Interviewer: The starting design is an antibody Fv against a response regulator from Balneolaceae, possibly just one domain of that protein.

Target: MNVLIIEDDKVLALLLSKMVERLDYHVLGTYAKGSDAIDKAQELTPDLVLMDIMLEDDIDGIEATIEFQKNNKTSKVIYITGNSDSYNRERANSTEYVDYLVKPISLDDLKKSIQKIN

Starting design: VH: EVQLVQSGAEVKKPGESLKISCKGSGYPFMLRFMGWVRQMPGKGLEWMGDINVIEDETTYSEKFKVQVTISADKSISTAYLQWSSLKASDTAMYYCARLKRISLNKHQQVMKYWGQGTLVTVSS VL: DIVMTQTPLSLSVTPGQPASISCRSSQSLVNSDGNILLHWYLQKPGQSPQLLIYKASKRFSGVPDRFSGSGSGTDFTLKISRVEAEDVGVYYCSQSLQYPTTFGQGTKVEIK

Here is the predicted structure of the unmutated complex.
Amino acid sequence: MNVLIIEDDKVLALLLSKMVERLDYHVLGTYAKGSDAIDKAQELTPDLVLMDIMLEDDIDGIEATIEFQKNNKTSKVIYITGNSDSYNRERANSTEYVDYLVKPISLDDLKKSIQKIN
Amino acid sequence: EVQLVQSGAEVKKPGESLKISCKGSGYPFMLRFMGWVRQMPGKGLEWMGDINVIEDETTYSEKFKVQVTISADKSISTAYLQWSSLKASDTAMYYCARLKRISLNKHQQVMKYWGQGTLVTVSS
Amino acid sequence: DIVMTQTPLSLSVTPGQPASISCRSSQSLVNSDGNILLHWYLQKPGQSPQLLIYKASKRFSGVPDRFSGSGSGTDFTLKISRVEAEDVGVYYCSQSLQYPTTFGQGTKVEIK
């Protein structure tokens, strides 16, 4: 399983990379901008995108997901975000996603979420 | 690119109704708040209110709460500012602004992109 | 309501010289996340307002690096290191910590 990580917090991005590797999956890269998420999801066609919502540029993770899903119907999305307010949940529901995880997350949380991909 | 295009200037008489529009493009319209700002001739900026399009939630400045209605039609990517009965004191420039959330609180936002403005003149 | 007070209200600057605008809020603009909800807008003559600085010190895309913002709590400053002719207009500080969103009175910057 090839995994793309979109997270603007460098410490958390590294932690997520280690979690993915601990599960015997491959990290294709880590990026901090919504514009990079669009470009890399189309270029690299990952099996899974771990997507933060609040990102470094004007494009957030939900907007990036909408954009890349226009031409990429195969990459799965798990949102990992700092809060669970109804606004972001309603925005996420305009996209196709596997799960919506609220920070902080454990290795077990990530493992259980990935198991839902089937 | 993000663009906000407002309806053209209006000349009205007191007591008439008016609905002005702001069409957003270059982003998923329903995923962002839209705000409205008044600028009276020679004066500063006044926030009137905003709309959370996806949740259909509107928040008003107390000053404008009973004076105007803020709405949106997501099928045509358009926000509206509406008066049921204009007053001469409503003569002003009106701007729409697309908001960006900048914290974990959804109401803490910044006005990143602005429309060109709609001049409303109300005179007898 | 959070009152935003700007000083000076008018500023006349020789081209190439620095300019400084102060903004004071009636209460702290730091939220529970540590974010500073203070923003700066410029309205050039005959134009719509435009975002310059958000969260006290972050430049919006395309804003020249001669613009800088600083401050925390209740006292904030916008600096222009070398004023150019295109910088003429009215500068507004604004808070988005809580509703209603409020603006300072504006500072008119002119070239001498």

How does the antibody sit on its target?

Designer: It makes contact through the heavy chain, with residues numbered sequentially along each chain rather than by an antibody scheme. CDR-H1 and CDR-H2 lie against a helical surface carrying target Glu63, Ile66, Tyr87 and Arg91. CDR-H3 reaches the neighboring loops, including target Asp58, Asn83 and Asp85. All the structures and outcomes here are computed, and none has been measured in an experiment.

Interviewer: With that design as the template, what does heavy Lys106Pro do?

Designer: This CDR-H3 lysine rests against target Tyr87. With proline, predicted binding is much weaker, and no reliable bound arrangement emerges. Proline shortens the side chain, removes a charge and restricts the backbone, which the loop may tolerate poorly in this sequence context.

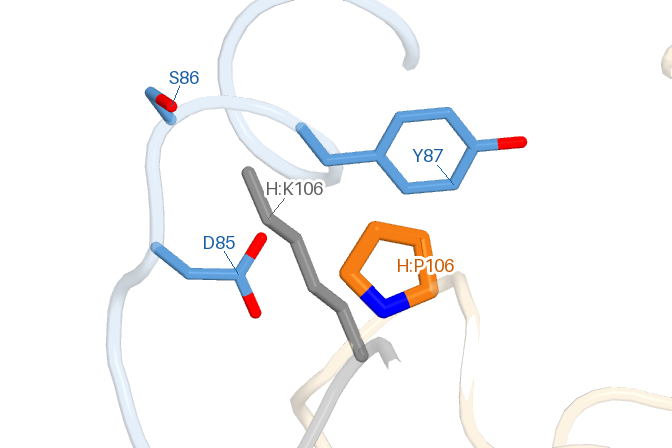
Heavy Lys106Pro is shown with the old side chain in gray, the new one in orange, and target Asp85, Ser86 and Tyr87 in blue. These views use one predicted model apiece and draw its polar contacts as dashes; some don't hold up in repeat predictions, and the text doesn't count them.

Interviewer: What about heavy Asn52Asp, in CDR-H2?

Designer: The asparagine also touches target Tyr87. The calculation strongly disfavors aspartate and cannot place the antibody with confidence. The two side chains have nearly the same shape, so the likely cost is putting a negative charge against an aromatic ring, where it may be partly shielded from water.

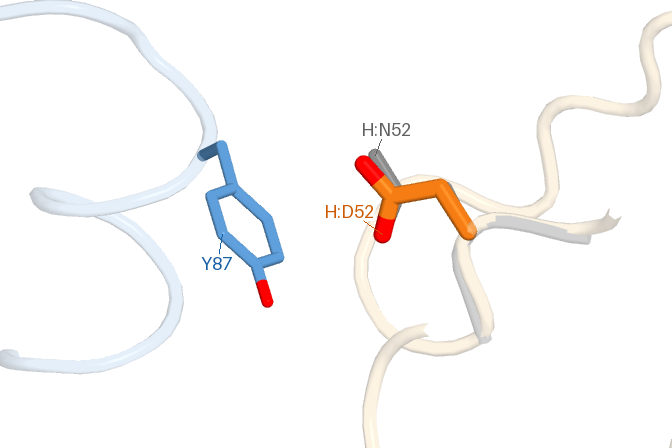
Heavy Asn52Asp appears beside target Tyr87, with the variant laid onto the template's pose.

Interviewer: How does heavy Ile54Pro/Lys100Glu/Lys112Tyr compare?

Designer: Heavy Ile54 lies against target Tyr87, Glu90 and Arg91. Heavy Lys100 touches target Asp58 and hydrogen bonds to the backbone there and at Asp57, while heavy Lys112 forms a salt bridge with that same Asp58. Predicted binding is far weaker, with no dependable pose. Glutamate may be repelled by the acidic loop, and proline may spoil the CDR-H2 packing, but the three effects cannot be separated.

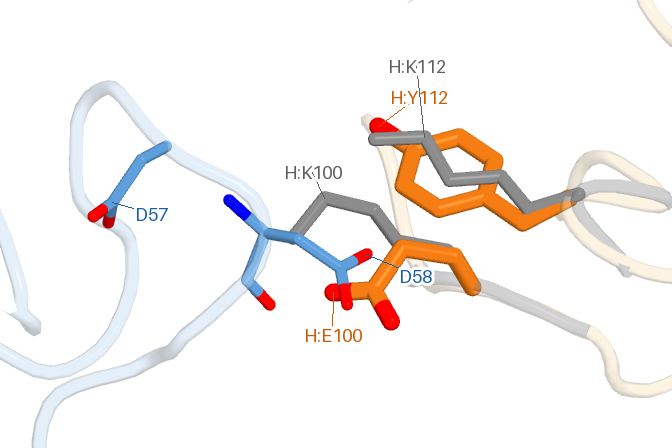
Heavy Lys100Glu and Lys112Tyr are superimposed on the template's pose near target Asp57 and Asp58.

Interviewer: And heavy Glu55Asp?

Designer: This CDR-H2 glutamate nestles against target Ser86 and Tyr87, hydrogen bonding to the serine and to the tyrosine's backbone. Aspartate is heavily disfavored by the calculation, and the complex becomes uncertain. Since the charge is unchanged, reach probably matters: a side chain one carbon shorter may miss those hydrogen bonds.

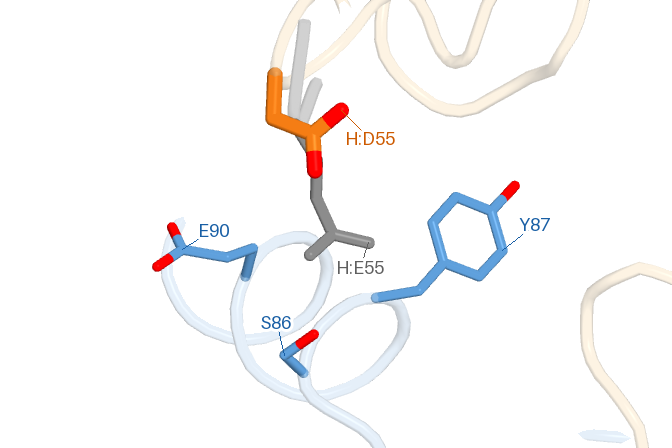
Heavy Glu55Asp is overlaid on the template's pose, with target Ser86, Tyr87 and Glu90.

Interviewer: What happens with heavy Phe33Trp, in CDR-H1?

Designer: The phenylalanine is another neighbor of target Tyr87. Predicted binding is weaker with tryptophan, and there is no trustworthy pose from which to read its contacts. The larger ring system may be hard to fit among the other residues surrounding that tyrosine.

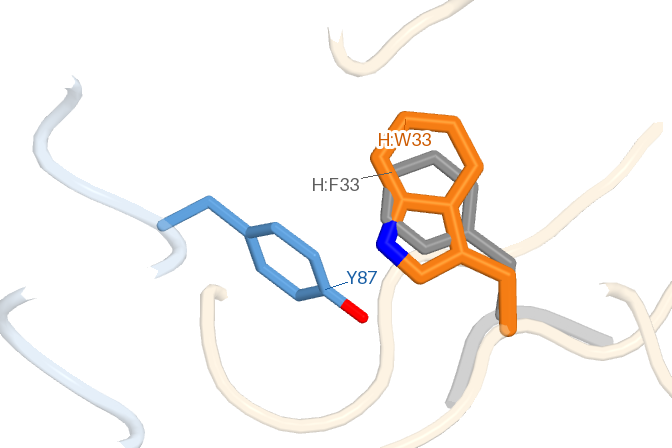
Heavy Phe33Trp is drawn next to target Tyr87.

Interviewer: In the same loop, how does heavy Leu31Asp fare?

Designer: The leucine's side chain meets target Ile66 and Arg91, and its backbone hydrogen bonds to target Tyr87 and Arg91. The variant has much weaker predicted binding and no well-defined placement. An acid might seem a natural partner for arginine, but this spot probably depends on nonpolar packing, and nearby target Glu63 could repel it.

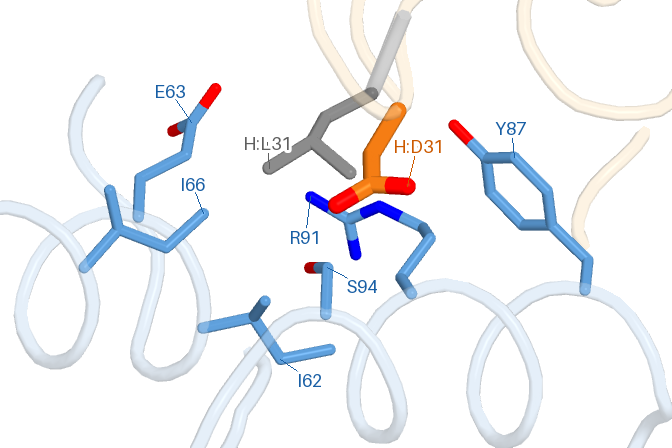
Heavy Leu31Asp is laid onto the template's pose among target Ile62, Glu63, Ile66, Tyr87, Arg91 and Ser94.

Interviewer: What does heavy Lys112Asp do?

Designer: It replaces a CDR-H3 lysine that forms a salt bridge with target Asp58. Predicted binding becomes much stronger, and this variant is the new template. The aspartate itself makes no lasting contact with the target. Light Phe60 now leans on target Asp58, while heavy Arg98 loses its salt bridge to that residue and heavy Glu55 loses its packing against target Ser86.

Those contacts do not readily explain the gain. One possibility is that aspartate relieves crowding of positive charge around heavy Arg98 and Lys100, letting the loop settle differently. A salt bridge in a model is not necessarily worth keeping.

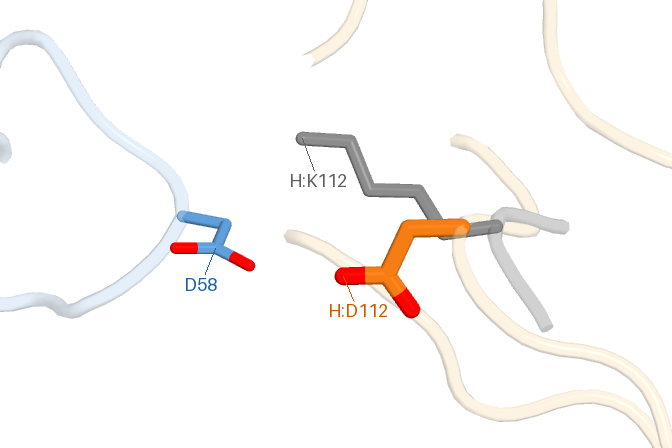
Heavy Lys112Asp is shown with target Asp58.

Interviewer: On that template, what about heavy Pro28Leu/Arg101Leu/Lys106Pro?

Designer: In the starting pose, heavy Pro28 touches target Glu63 and Ile66, heavy Arg101 forms a salt bridge with target Asp85, and heavy Lys106 rests on target Tyr87. The calculation favors the combination, so all three substitutions are carried forward.

Heavy Leu28 contacts target Ile66, heavy Leu101 reaches target Met54, and heavy Pro106 lies against target Asp85 and Tyr87. Heavy Glu55 gains packing on target Ser86 and a hydrogen bond to the backbone of target Tyr87, while heavy Leu104 loses its backbone hydrogen bond to target Asn83. Leucine against methionine is a plausible hydrophobic gain, though no single substitution can take the credit. Heavy Lys106Pro alone is strongly disfavored in the starting design, so its effect seems to depend on the surrounding sequence.

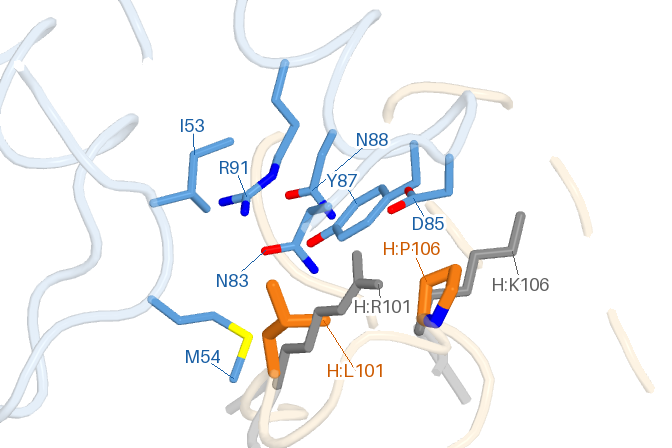
Heavy Arg101Leu and Lys106Pro appear with target residues including Met54, Asn83, Asp85 and Tyr87.

Interviewer: How does heavy Glu55Thr compare with this template?

Designer: The glutamate has its hydrogen bonds and packing at target Ser86 and Tyr87. Threonine makes predicted binding far weaker. It holds no consistent contact with the target, and the backbone hydrogen bond from heavy Leu31 to target Arg91 also disappears. Like aspartate, threonine is probably too short to span the gap.

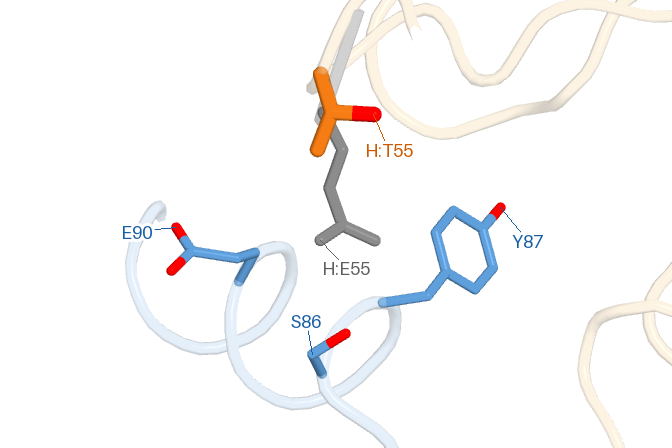
Heavy Glu55Thr is drawn with target Ser86, Tyr87 and Glu90.

Interviewer: And heavy Leu31Asn?

Designer: In this template the leucine sits among target Ile62, Glu63, Ile66 and Arg91, with its backbone hydrogen bonds intact. Asparagine is strongly disfavored, and the calculation finds no convincing complex. Because asparagine is neutral, charge alone is unlikely to explain the aspartate result. Both variants point to a need for hydrophobic bulk.

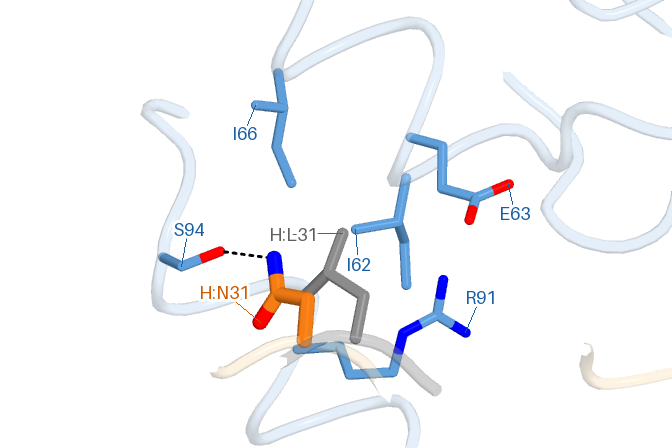
Heavy Leu31Asn is shown among target Ile62, Glu63, Ile66, Arg91 and Ser94.

Interviewer: What comes of heavy Leu31Lys/Glu55Gln/Leu101Lys?

Designer: Heavy Leu31 occupies that same helical patch, heavy Glu55 bonds to target Ser86 and Tyr87, and heavy Leu101 touches target Met54. Predicted binding is much weaker, and the pose is unresolved. The lysines bring charge to nonpolar contacts, while glutamine keeps glutamate's length but usually accepts hydrogen bonds less strongly. Any of these could contribute.

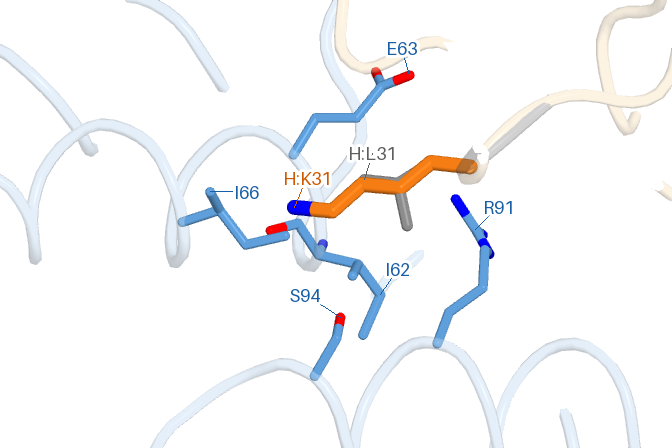
Heavy Leu31Lys is superimposed on the template's pose near target Ile62, Glu63, Ile66, Arg91 and Ser94.

Interviewer: What about heavy Ile102Leu, in CDR-H3?

Designer: The isoleucine only grazes target Met54. The calculation disfavors leucine, which brushes that methionine just as lightly, so the contacts do not explain the difference. Isoleucine's branching close to the backbone may help shape the loop.

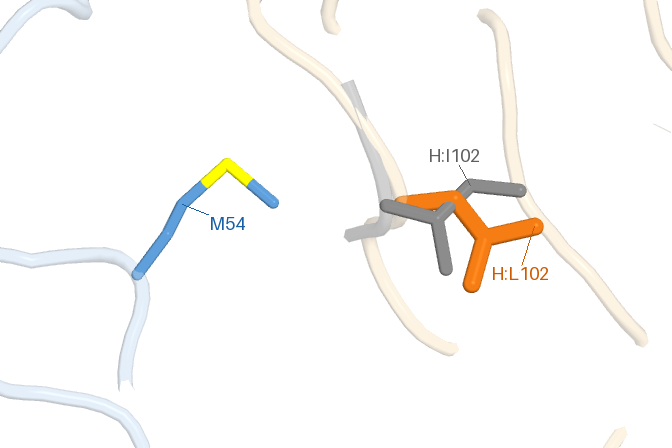
Heavy Ile102Leu appears beside target Met54.

Interviewer: How does heavy Phe33Leu fare?

Designer: The phenylalanine lies against target Tyr87. Predicted binding is essentially unchanged, and the template keeps phenylalanine. Leucine still touches the tyrosine, although heavy Glu55 stops packing against it and heavy Leu31 loses its backbone hydrogen bond to target Arg91. Taken with the tryptophan variant, this suggests that a moderately sized hydrophobic side chain is enough and need not be aromatic.

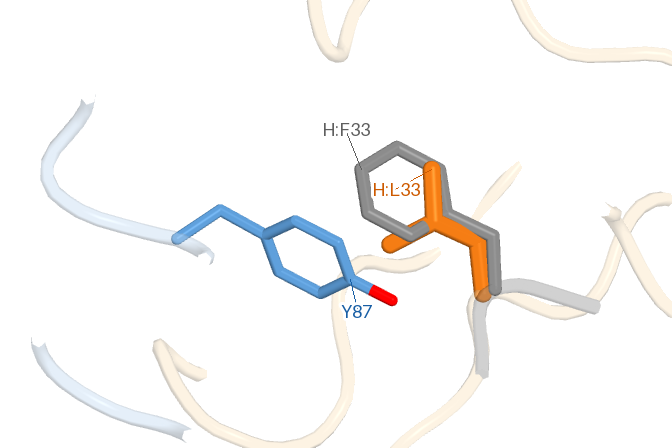
Heavy Phe33Leu is drawn with target Tyr87.

Interviewer: What does heavy Leu28Pro do?

Designer: The leucine touches target Ile66, and the substitution restores the starting residue. Predicted binding is stronger, so this variant becomes the template. Proline rests against target Glu63 instead, and its rigid ring may help hold CDR-H1 in shape. The result also implies that the earlier triple substitution owes its advantage to heavy Arg101Leu/Lys106Pro, though the shares within that pair remain unknown.

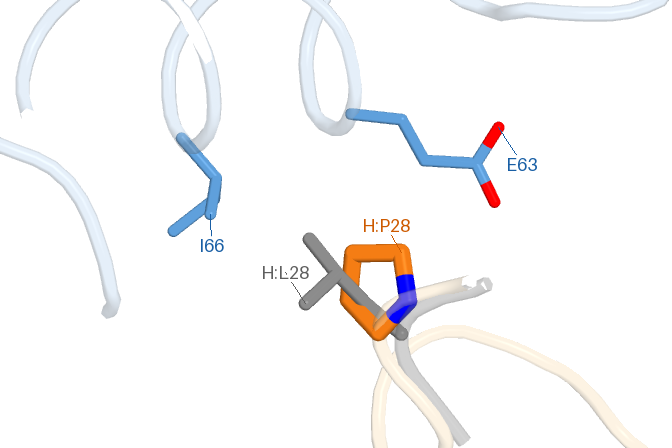
Heavy Leu28Pro is shown near target Glu63 and Ile66.

Interviewer: Which design ranks highest overall?

Designer: The one carrying heavy Arg101Leu/Lys106Pro/Lys112Asp. Its predicted binding is much stronger than the starting design's, and its interface is modelled with confidence.

Final design: VH: EVQLVQSGAEVKKPGESLKISCKGSGYPFMLRFMGWVRQMPGKGLEWMGDINVIEDETTYSEKFKVQVTISADKSISTAYLQWSSLKASDTAMYYCARLKLISLNPHQQVMDYWGQGTLVTVSS VL: DIVMTQTPLSLSVTPGQPASISCRSSQSLVNSDGNILLHWYLQKPGQSPQLLIYKASKRFSGVPDRFSGSGSGTDFTLKISRVEAEDVGVYYCSQSLQYPTTFGQGTKVEIK

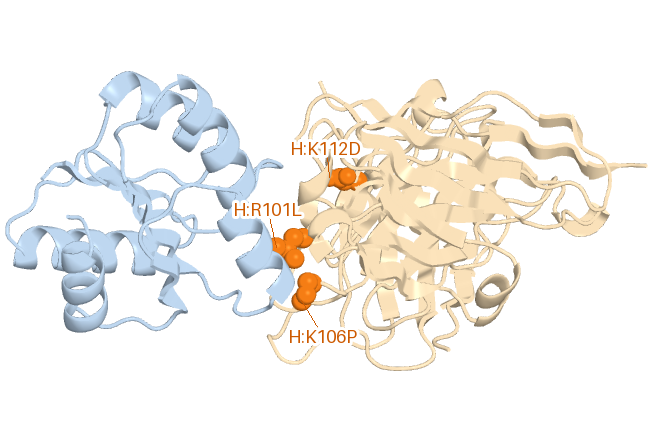
The whole final complex is shown with the target in pale blue, the binder in pale orange, and the side chains that differ from the start as orange spheres.

Interviewer: So what does this target want from a binder?

Designer: On the helical surface, the predictions favor proline at heavy 28 and a hydrophobic leucine at heavy 31, set against target Ile62, Glu63 and Arg91. Around target Tyr87, which heavy Ile54 also touches, they favor phenylalanine or leucine at heavy 33 and neutral asparagine at heavy 52. At heavy 55 they favor glutamate, long enough to hydrogen bond to target Ser86 and the backbone of Tyr87.

In CDR-H3, the calculation favors aspartate over lysine at heavy 112, leaving target Asp58 to heavy Lys100 and light Phe60. In that setting it favors heavy Leu101 and Pro106 together, the first against target Met54 and the second against target Asp85 and Tyr87, with isoleucine kept at heavy 102.

The predictions argue against polar or charged residues at heavy 31, tryptophan at heavy 33, aspartate at heavy 52 and short side chains at heavy 55. They also caution against matching every target acid with a positive charge, since the favored design gives up salt bridges in CDR-H3 and makes new packing contacts.